Student: The target is a bacterial cupin type-2 domain-containing protein, with this sequence: MTRARATFTVQIDNDRVKVTQWRFAPGAETGWHRHAMDYVVVPMTTGTLLLETPQGEFESPLQAGVSYMRPTGVEHNVVNANAHEFVFVEIELK

The starting design is a 65-residue minibinder: GPPTPEEARRLAAEIYEEYLQGNSELPEELRERARRFAEEARESGVDFPFRFNPNTGTFRFTLIN

Predicted structure:
């Protein structure tokens, strides 16, 4: 059984940043990917993401409005572990 | 002695840091610590906030913000 895919809307894409809003139905996933840029995540909802990674699986609680940054090279699949929709904004730094 | 929940959380944090650094292969010492820790936990019967997944050969951790 395969998970549904998260949807996204690119809000800004210029020489300095790319800003993408990600929207996950319950159980939806990004698909496996590796980040080519440092990036900031701004959760718009509170909940738990499941991170599937080469190092293991992490259940990561996130709080709306509490941002964090991750470096280039992070590789994972991101899954909405909640029974509700999860939304975050991703800001990639060029 | 048997491993503690605090030791489990510290190990999880070290493995999570490798993920944050983009290091797809864990340092050998860290992998051996994780394996030994899991064996000690199983032998002692202590339940920890992580699980070994035999299908993937990896661990699942619950992070605390």
């Amino acid at each position: 059984m395969t998970r549904a895919r998260a949807t996204f809307t690119v809000q800004i894409d210029n020489d300095r940043v790319k800003v993408t809003q990600w929207r996950f139905a319950p159980g939806a996933e990004t698909g496996w990917h590796r980040h080519a840029m440092d990036y900031v995540v701004v959760p718009m909802t509170t909940g738990t993401l499941l991170l599937e990674t080469p190092q293991g699986e992490f259940e990561s609680p996130l709080q709306a409005g509490v941002s964090y940054m991750r470096p280039t090279g992070v590789e994972h699949n991101v899954v909405n572990a909640n029974a509700h929709e999860f939304v975050f904004v991703e800001i990639e730094l060029k | 002695g048997p491993p503690t929940p605090e030791e489990a959380r510290r190990l999880a944090a070290e493995i999570y840091e490798e993920y944050l650094q983009g290091n797809s292969e864990l340092p050998e010492e860290l992998r051996e610590r994780a394996r030994r820790f899991a064996e000690e936990a199983r032998e002692s019967g202590v339940d920890f906030p992580f699980r070994f997944n035999p299908n993937t050969g990896t661990f699942r951790f619950t992070l605390i913000n």

How does it sit on the target?

Tutor: All the structures and outcomes here are computed predictions, untested by experiment. The binder's second strand runs along a target strand, with binder F59, F61 and L63 making backbone hydrogen bonds to the stretch from target E57 to E59. Binder R60 forms salt bridges with both glutamates, and T62 hydrogen-bonds to target E59.

The first helix lies alongside. Its I15, Y16 and Y19 join F61 and L63 around target F58. Y19 also reaches target L51, T53, Q55, V74 and H76, while Y16 and L20 meet target R70. In the following loop, binder N23 and L26 touch target Q55.

Student: What does A12→V do in the binder's first helix?

Tutor: It is predicted to be advantageous, and this candidate becomes the working design. Alanine only grazes target F58, and valine has no lasting target contact. Elsewhere, binder E18 comes to rest against target Q55, and E25 gains a backbone hydrogen bond to it. The larger side chain may adjust how the helix sits.

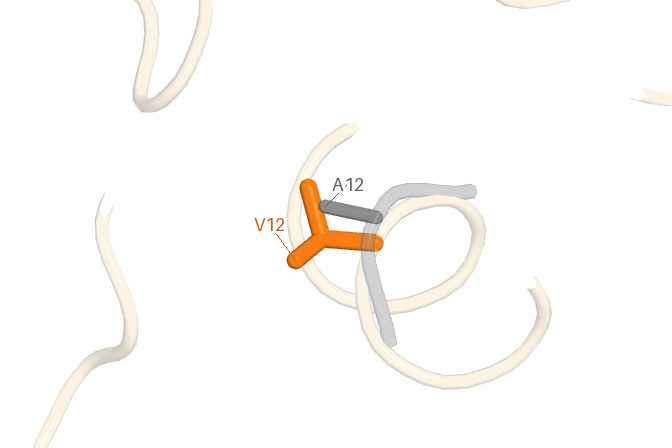
A12→V, with the old side chain gray and the new one orange; target residues, blue in close-ups, are too distant to appear here. These views use one predicted model apiece and draw its polar contacts as dashes; the text follows the consensus of the predictions, so the two can differ.

Student: And R60→G, in the second strand?

Tutor: Predicted affinity falls, so R60 stays. Arginine pairs with target E57 and E59 and lies against target L50, whereas glycine merely brushes E57. Binder T62 loses its hydrogen bond, and the new E18 and E25 contacts disappear. Losing the charge pairing is a likely cause, and glycine's flexibility may also loosen the strand.

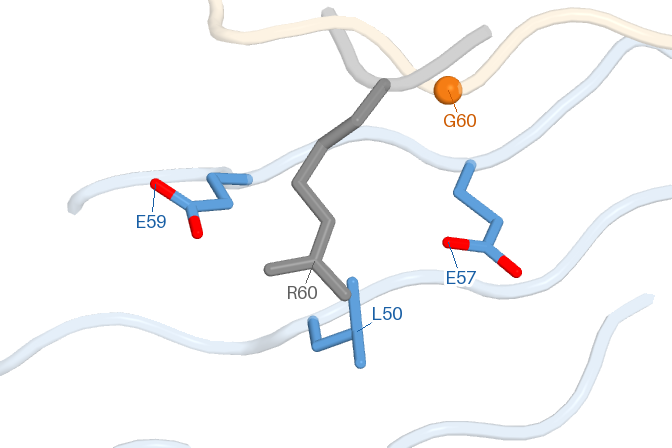
R60→G beside target L50, E57 and E59.

Student: How does L20→E fare in the first helix?

Tutor: It scores below the working design and is dropped. Glutamate keeps leucine's contact with target R70 and adds a salt bridge, but binder E18 and E25 let go of target Q55. The new ion pair may not repay the cost of drawing a charged group out of water.

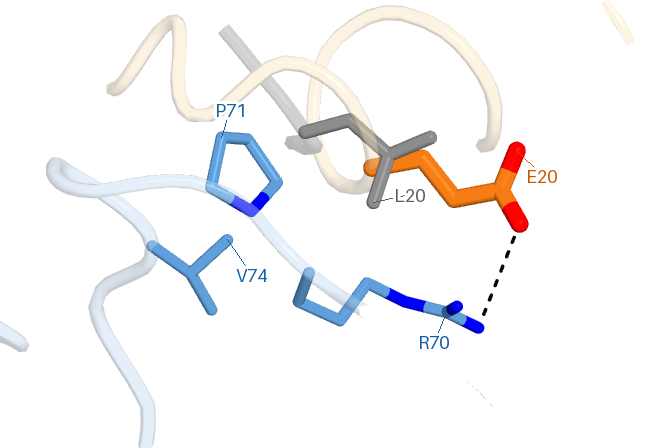
L20→E with target R70, P71 and V74.

Student: What about Y16→M, one turn earlier?

Tutor: It is predicted to be tolerated, with essentially no change, and the working design keeps tyrosine. Methionine still touches target F58 but gives up the contact and hydrogen bond with target R70, while binder L20 picks up target P71. That hydrogen bond appears dispensable in this setting.

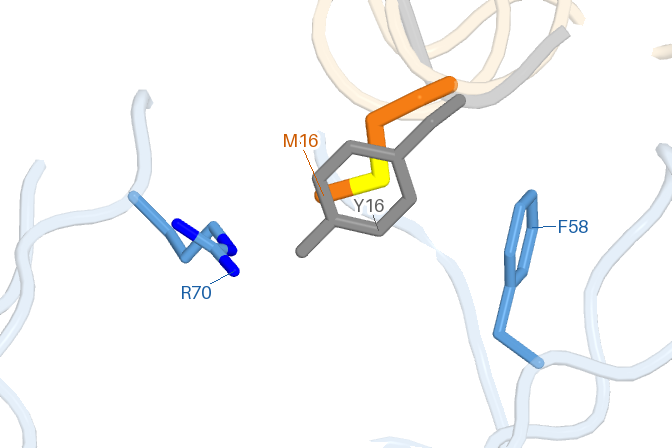
Y16→M with target F58 and R70.

Student: What happens with F61→A in the second strand?

Tutor: This candidate is expected to be a weaker binder and is set aside. Alanine preserves the backbone hydrogen bonds to target E57 and E59 but loses the ring's contact with target F58. Binder F59 settles against target Q55, G56 and F58, while binder R60 leaves target L50 and E25 loses its bond to Q55. Strand pairing apparently cannot make up for the missing aromatic packing.

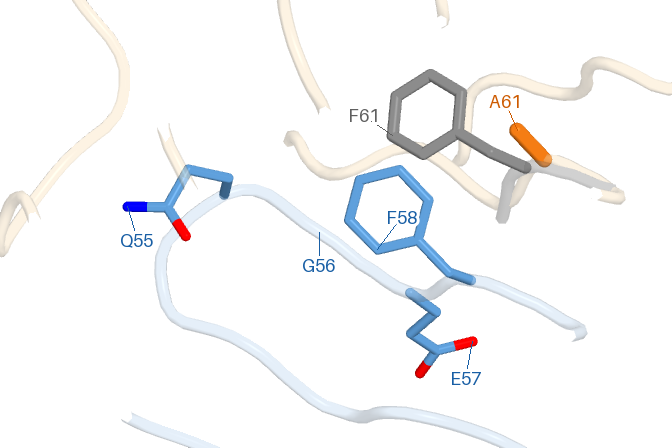
F61→A near target Q55, G56, E57 and F58.

Student: And F61→L at the same position?

Tutor: Leucine is predicted to be damaging too, so phenylalanine remains. The residue loses both its backbone hydrogen bonds and its hold on target F58, leaving a glancing touch on E57. Binder E18 and E25 part from target Q55, and R60 from target L50. Being hydrophobic seems insufficient here, which suggests that the flat ring's shape matters.

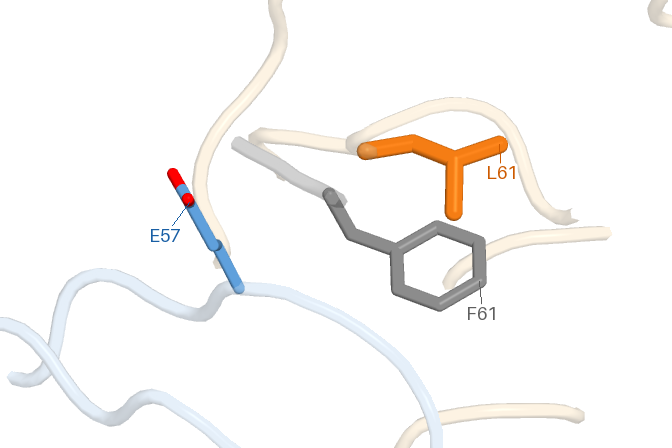
F61→L beside target E57, with the old binder laid onto the new pose.

Student: What does Y19→Q do in the first helix?

Tutor: Predicted affinity falls sharply, and Y19 stays. Tyrosine nestles among target L51, T53, Q55, F58 and V74 and hydrogen-bonds to H76. With glutamine, the binder cannot be placed reliably, so its contacts are unknown. Glutamine can form hydrogen bonds, but probably lacks the broad surface needed to fill this site.

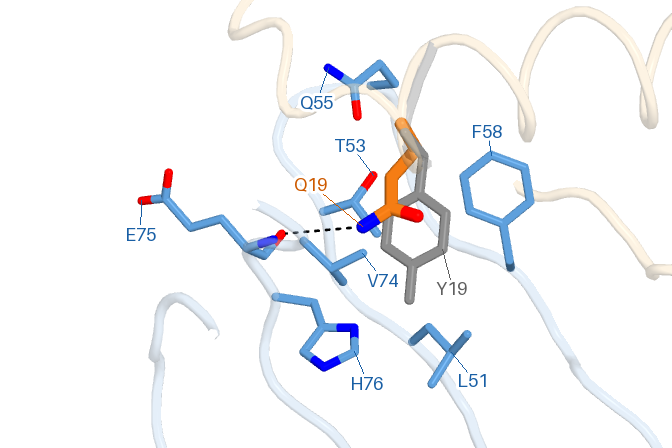
Y19→Q among target L51, T53, Q55, F58, V74 and H76.

Student: How about A34→L, in the second helix?

Tutor: It is predicted to stabilize the complex and joins V12 in the working design. Neither residue makes a persistent target contact. Binder N65 gains a hydrogen bond to the backbone of target P61, while E25 loses its bond to target Q55. Leucine might improve the binder's internal packing, though the contacts do not establish that.

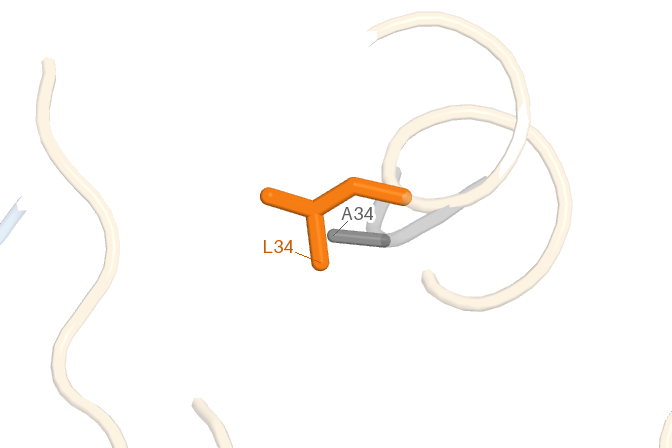
A34→L, with no target residue near enough to draw.

Student: With L34 in place, what does F61→A do?

Tutor: It scores far below the working design and is discarded. Again alanine keeps the backbone bonds but loses target F58, and binder F59 gains contacts with target Q55, G56 and F58. This time binder I15 also comes away from F58, which may contribute to the larger penalty.

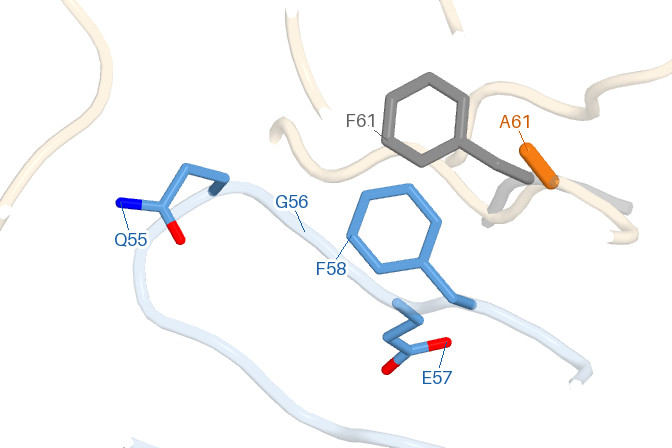
F61→A with target Q55, G56, E57 and F58.

Student: What comes of I15→A/E25→A/F48→V together?

Tutor: Predicted affinity rises greatly, and all three are carried forward. In the first helix, I15 rests on target Q55 and F58, whereas alanine only skims them. Loop position 25 goes from brushing target Q55 to brushing P54 and Q55, and loop position 48 has no stable target contact either way. Binder R60 also loses target L50. These contacts do not explain the gain, and no single substitution can take the credit.

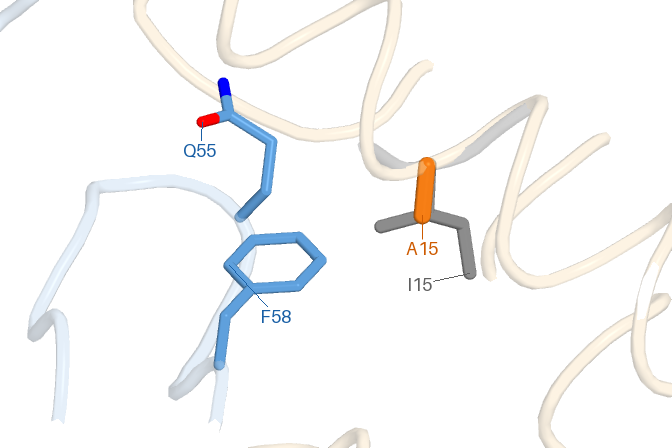
I15→A beside target Q55 and F58.

Student: What about Y16→F?

Tutor: It is predicted to be severely damaging, so tyrosine is retained. Y16 lies against target F58 and R70 and hydrogen-bonds to R70, while the phenylalanine candidate has no dependable pose. The missing hydroxyl is a tempting explanation, yet methionine also lacks it and is tolerated in an earlier design. Perhaps a flexible chain adapts where a rigid ring cannot, or the intervening substitutions make the bond more important.

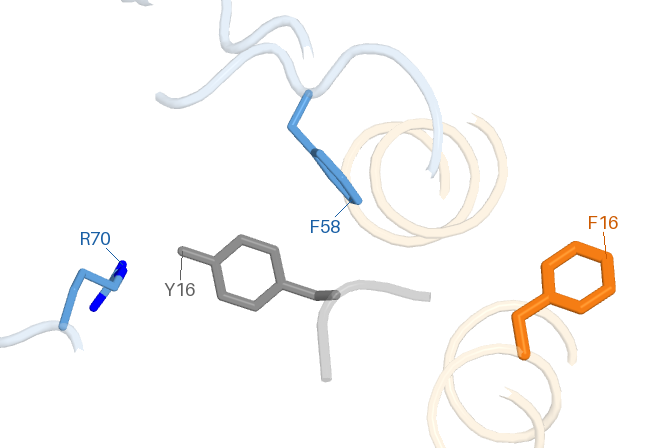
Y16→F with target F58 and R70, the variant laid onto the earlier design's pose.

Student: How does L20→E/N23→A/T58→R fare?

Tutor: The combination is expected to be a weaker binder and is not kept. Like leucine, E20 only lightly touches target R70, P71 and V74, and it also grazes M69. Binder A23 preserves the backbone hydrogen bond to target Q55. On the strand, R58 makes a salt bridge to target E57 where threonine has no regular contact. Binder A15 also gains target F58, and Y19 touches and hydrogen-bonds to target R70. Added contacts thus accompany a poorer prediction, and the cause cannot be assigned to one substitution.

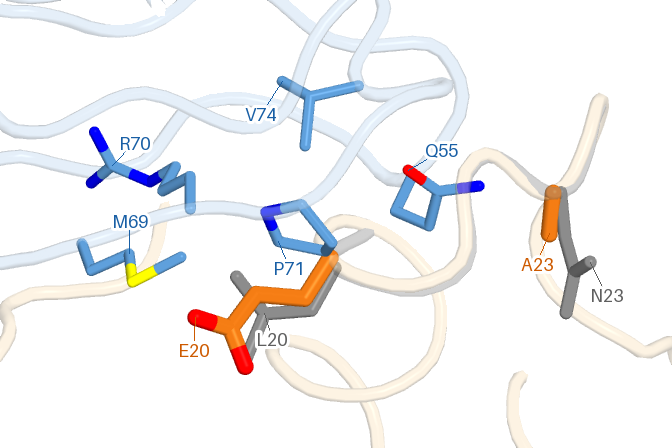
L20→E/N23→A with target Q55, M69, R70, P71 and V74.

Student: And N23→A by itself?

Tutor: It is predicted to destabilize the complex greatly, so N23 stays. This time the backbone hydrogen bond to target Q55 disappears, and nothing replaces it at that position. Asparagine readily adopts turn shapes that are less comfortable for alanine, so it may help set the loop. Since alanine keeps the bond in the triple candidate, any such effect seems to depend on the surrounding sequence.

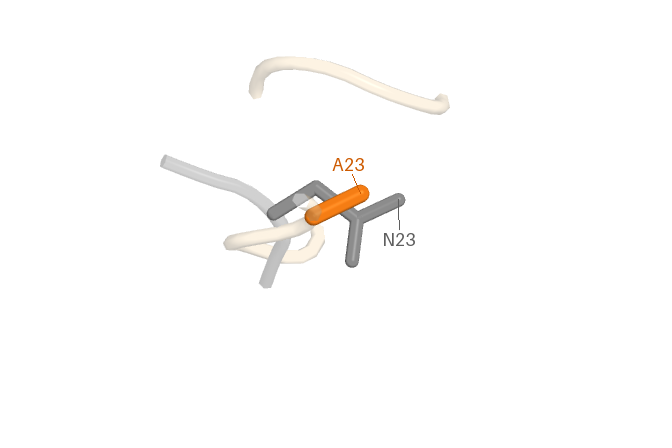
N23→A, with the old binder laid onto the new pose and no target residue close enough to show.

Student: What does F50→I do in the binder's first strand?

Tutor: It scores above the working design and takes its place. Neither side chain has a sustained target contact, but binder A15 now rests against target F58. Isoleucine is well suited to strands and may alter the core so that the first helix sits better.

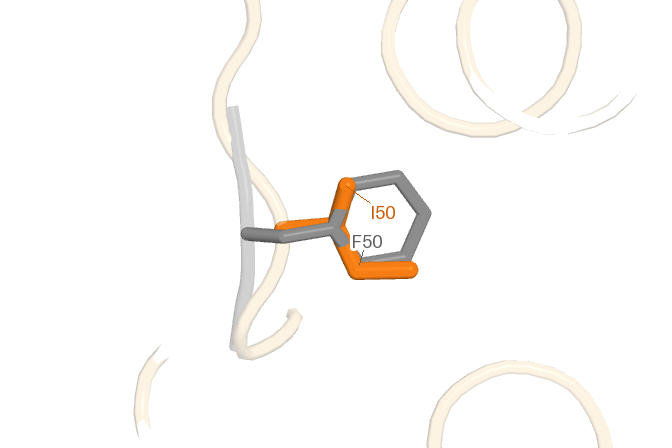
F50→I, with no target residue within drawing range.

Student: What happens with Y19→L?

Tutor: This candidate is expected to be a far weaker binder and is rejected. Tyrosine's fit among target L51, F58, V74 and their neighbours, with its hydrogen bond to H76, gives way to an uncertain placement of the binder. Both polar glutamine and nonpolar leucine fare badly, suggesting that the site favors a large ring with a polar tip.

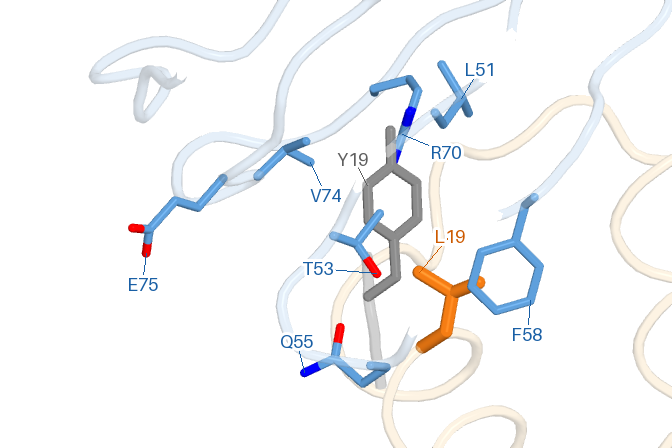
Y19→L among target L51, T53, Q55, F58, R70 and V74.

Student: And E18→Y/L20→Y/L63→F?

Tutor: Predicted affinity falls steeply, and none is adopted. Binder Y18 only grazes target Q55, where glutamate makes firm contact, and Y20 meets target R70 and P71 as leucine does. F63 keeps the backbone bond to target E59 but loses leucine's packing against F58 and S60. Binder A15 loses F58 too. Uncovering that ring could be responsible, though the three effects cannot be separated.

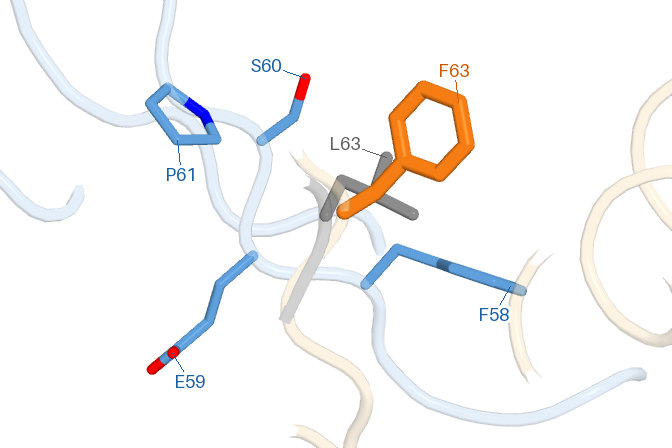
L63→F beside target F58, E59, S60 and P61.

Student: How about L26→W, in the loop after the first helix?

Tutor: It is predicted to be highly damaging, so leucine remains. Tryptophan keeps the contact with target Q55 and adds F58. Binder S24 reaches target P54, and S24 and R31 gain hydrogen bonds to Q55. However, binder E18 and Y19 lose Q55, and L20 loses target R70. The bulky ring may rearrange the loop at the expense of the helix's fit.

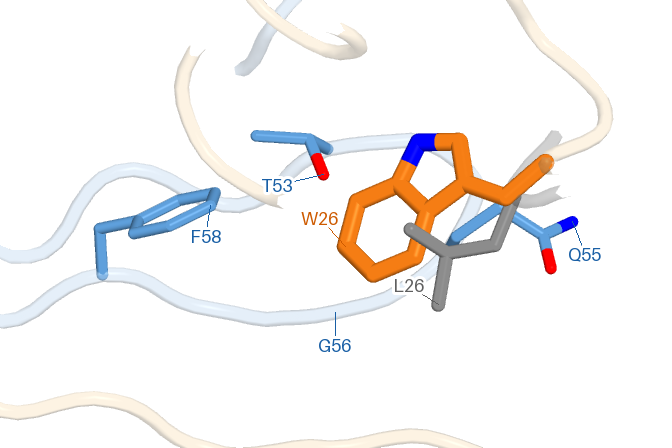
L26→W with target T53, Q55, G56 and F58.

Student: What does R60→E do?

Tutor: It is predicted to destabilize the complex severely, and arginine is kept. R60 forms salt bridges with target E57 and E59, whereas the glutamate candidate has no trustworthy pose. A negative charge facing those acids would probably be repelled, which fits a heavier penalty than glycine brings in an earlier design.

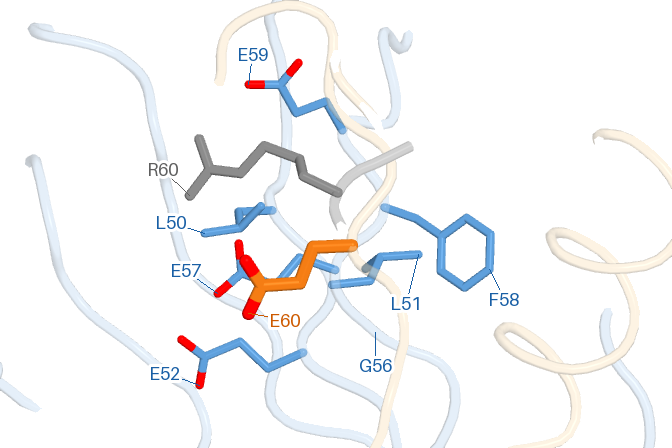
R60→E near target L50, E52, E57 and E59, the variant laid onto the earlier design's pose.

Student: And L63→E, just past the second strand?

Tutor: It scores below the working design, which stays as it is. Leucine touches target F58 and S60 and makes a backbone hydrogen bond with E59, and glutamate holds none of these. Binder T62 trades its hydrogen bond to target E59 for simple contact. An acid probably suits neither the nonpolar ring nor the nearby glutamate.

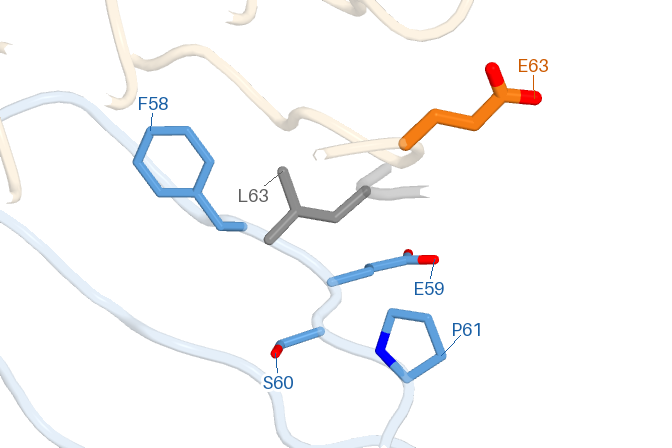
L63→E with target F58, E59, S60 and P61.

Student: Which design comes out best overall?

Tutor: The one carrying A12→V/I15→A/E25→A/A34→L/F48→V/F50→I. It scores far above the start, and its interface is predicted with confidence. Its sequence is: GPPTPEEARRLVAEAYEEYLQGNSALPEELRERLRRFAEEARESGVDVPIRFNPNTGTFRFTLIN

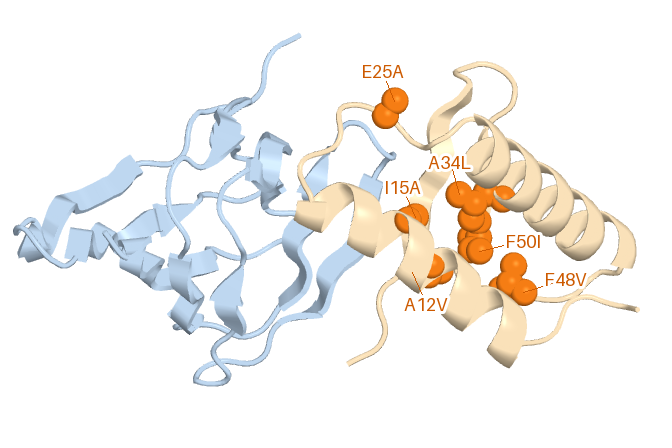
The whole final complex, with the target pale blue, the binder pale orange and side chains that differ from the start as orange spheres.

Student: So what does this target want from a binder?

Tutor: The predictions favor a strand that pairs with target E57 through E59, with positively charged R60 facing the glutamates. Around target F58, they favor aromatic F61 and nonpolar L63. The first helix does best with Y19 reaching target H76 and with L20 beside target R70. Position 16 suits tyrosine, with methionine tolerated in an early design, and the loop prefers N23 and L26 beside target Q55.

The predicted gains leave all these residues intact and come from substitutions at the edge of the interface or away from it. The predictions argue against removing or reversing the charge at binder position 60, replacing the rings at 19 and 61 with smaller side chains, and putting glutamate at 20 or 63. They also disfavor phenylalanine at 16, alanine at 23 and tryptophan at 26, even though that tryptophan adds contacts of its own.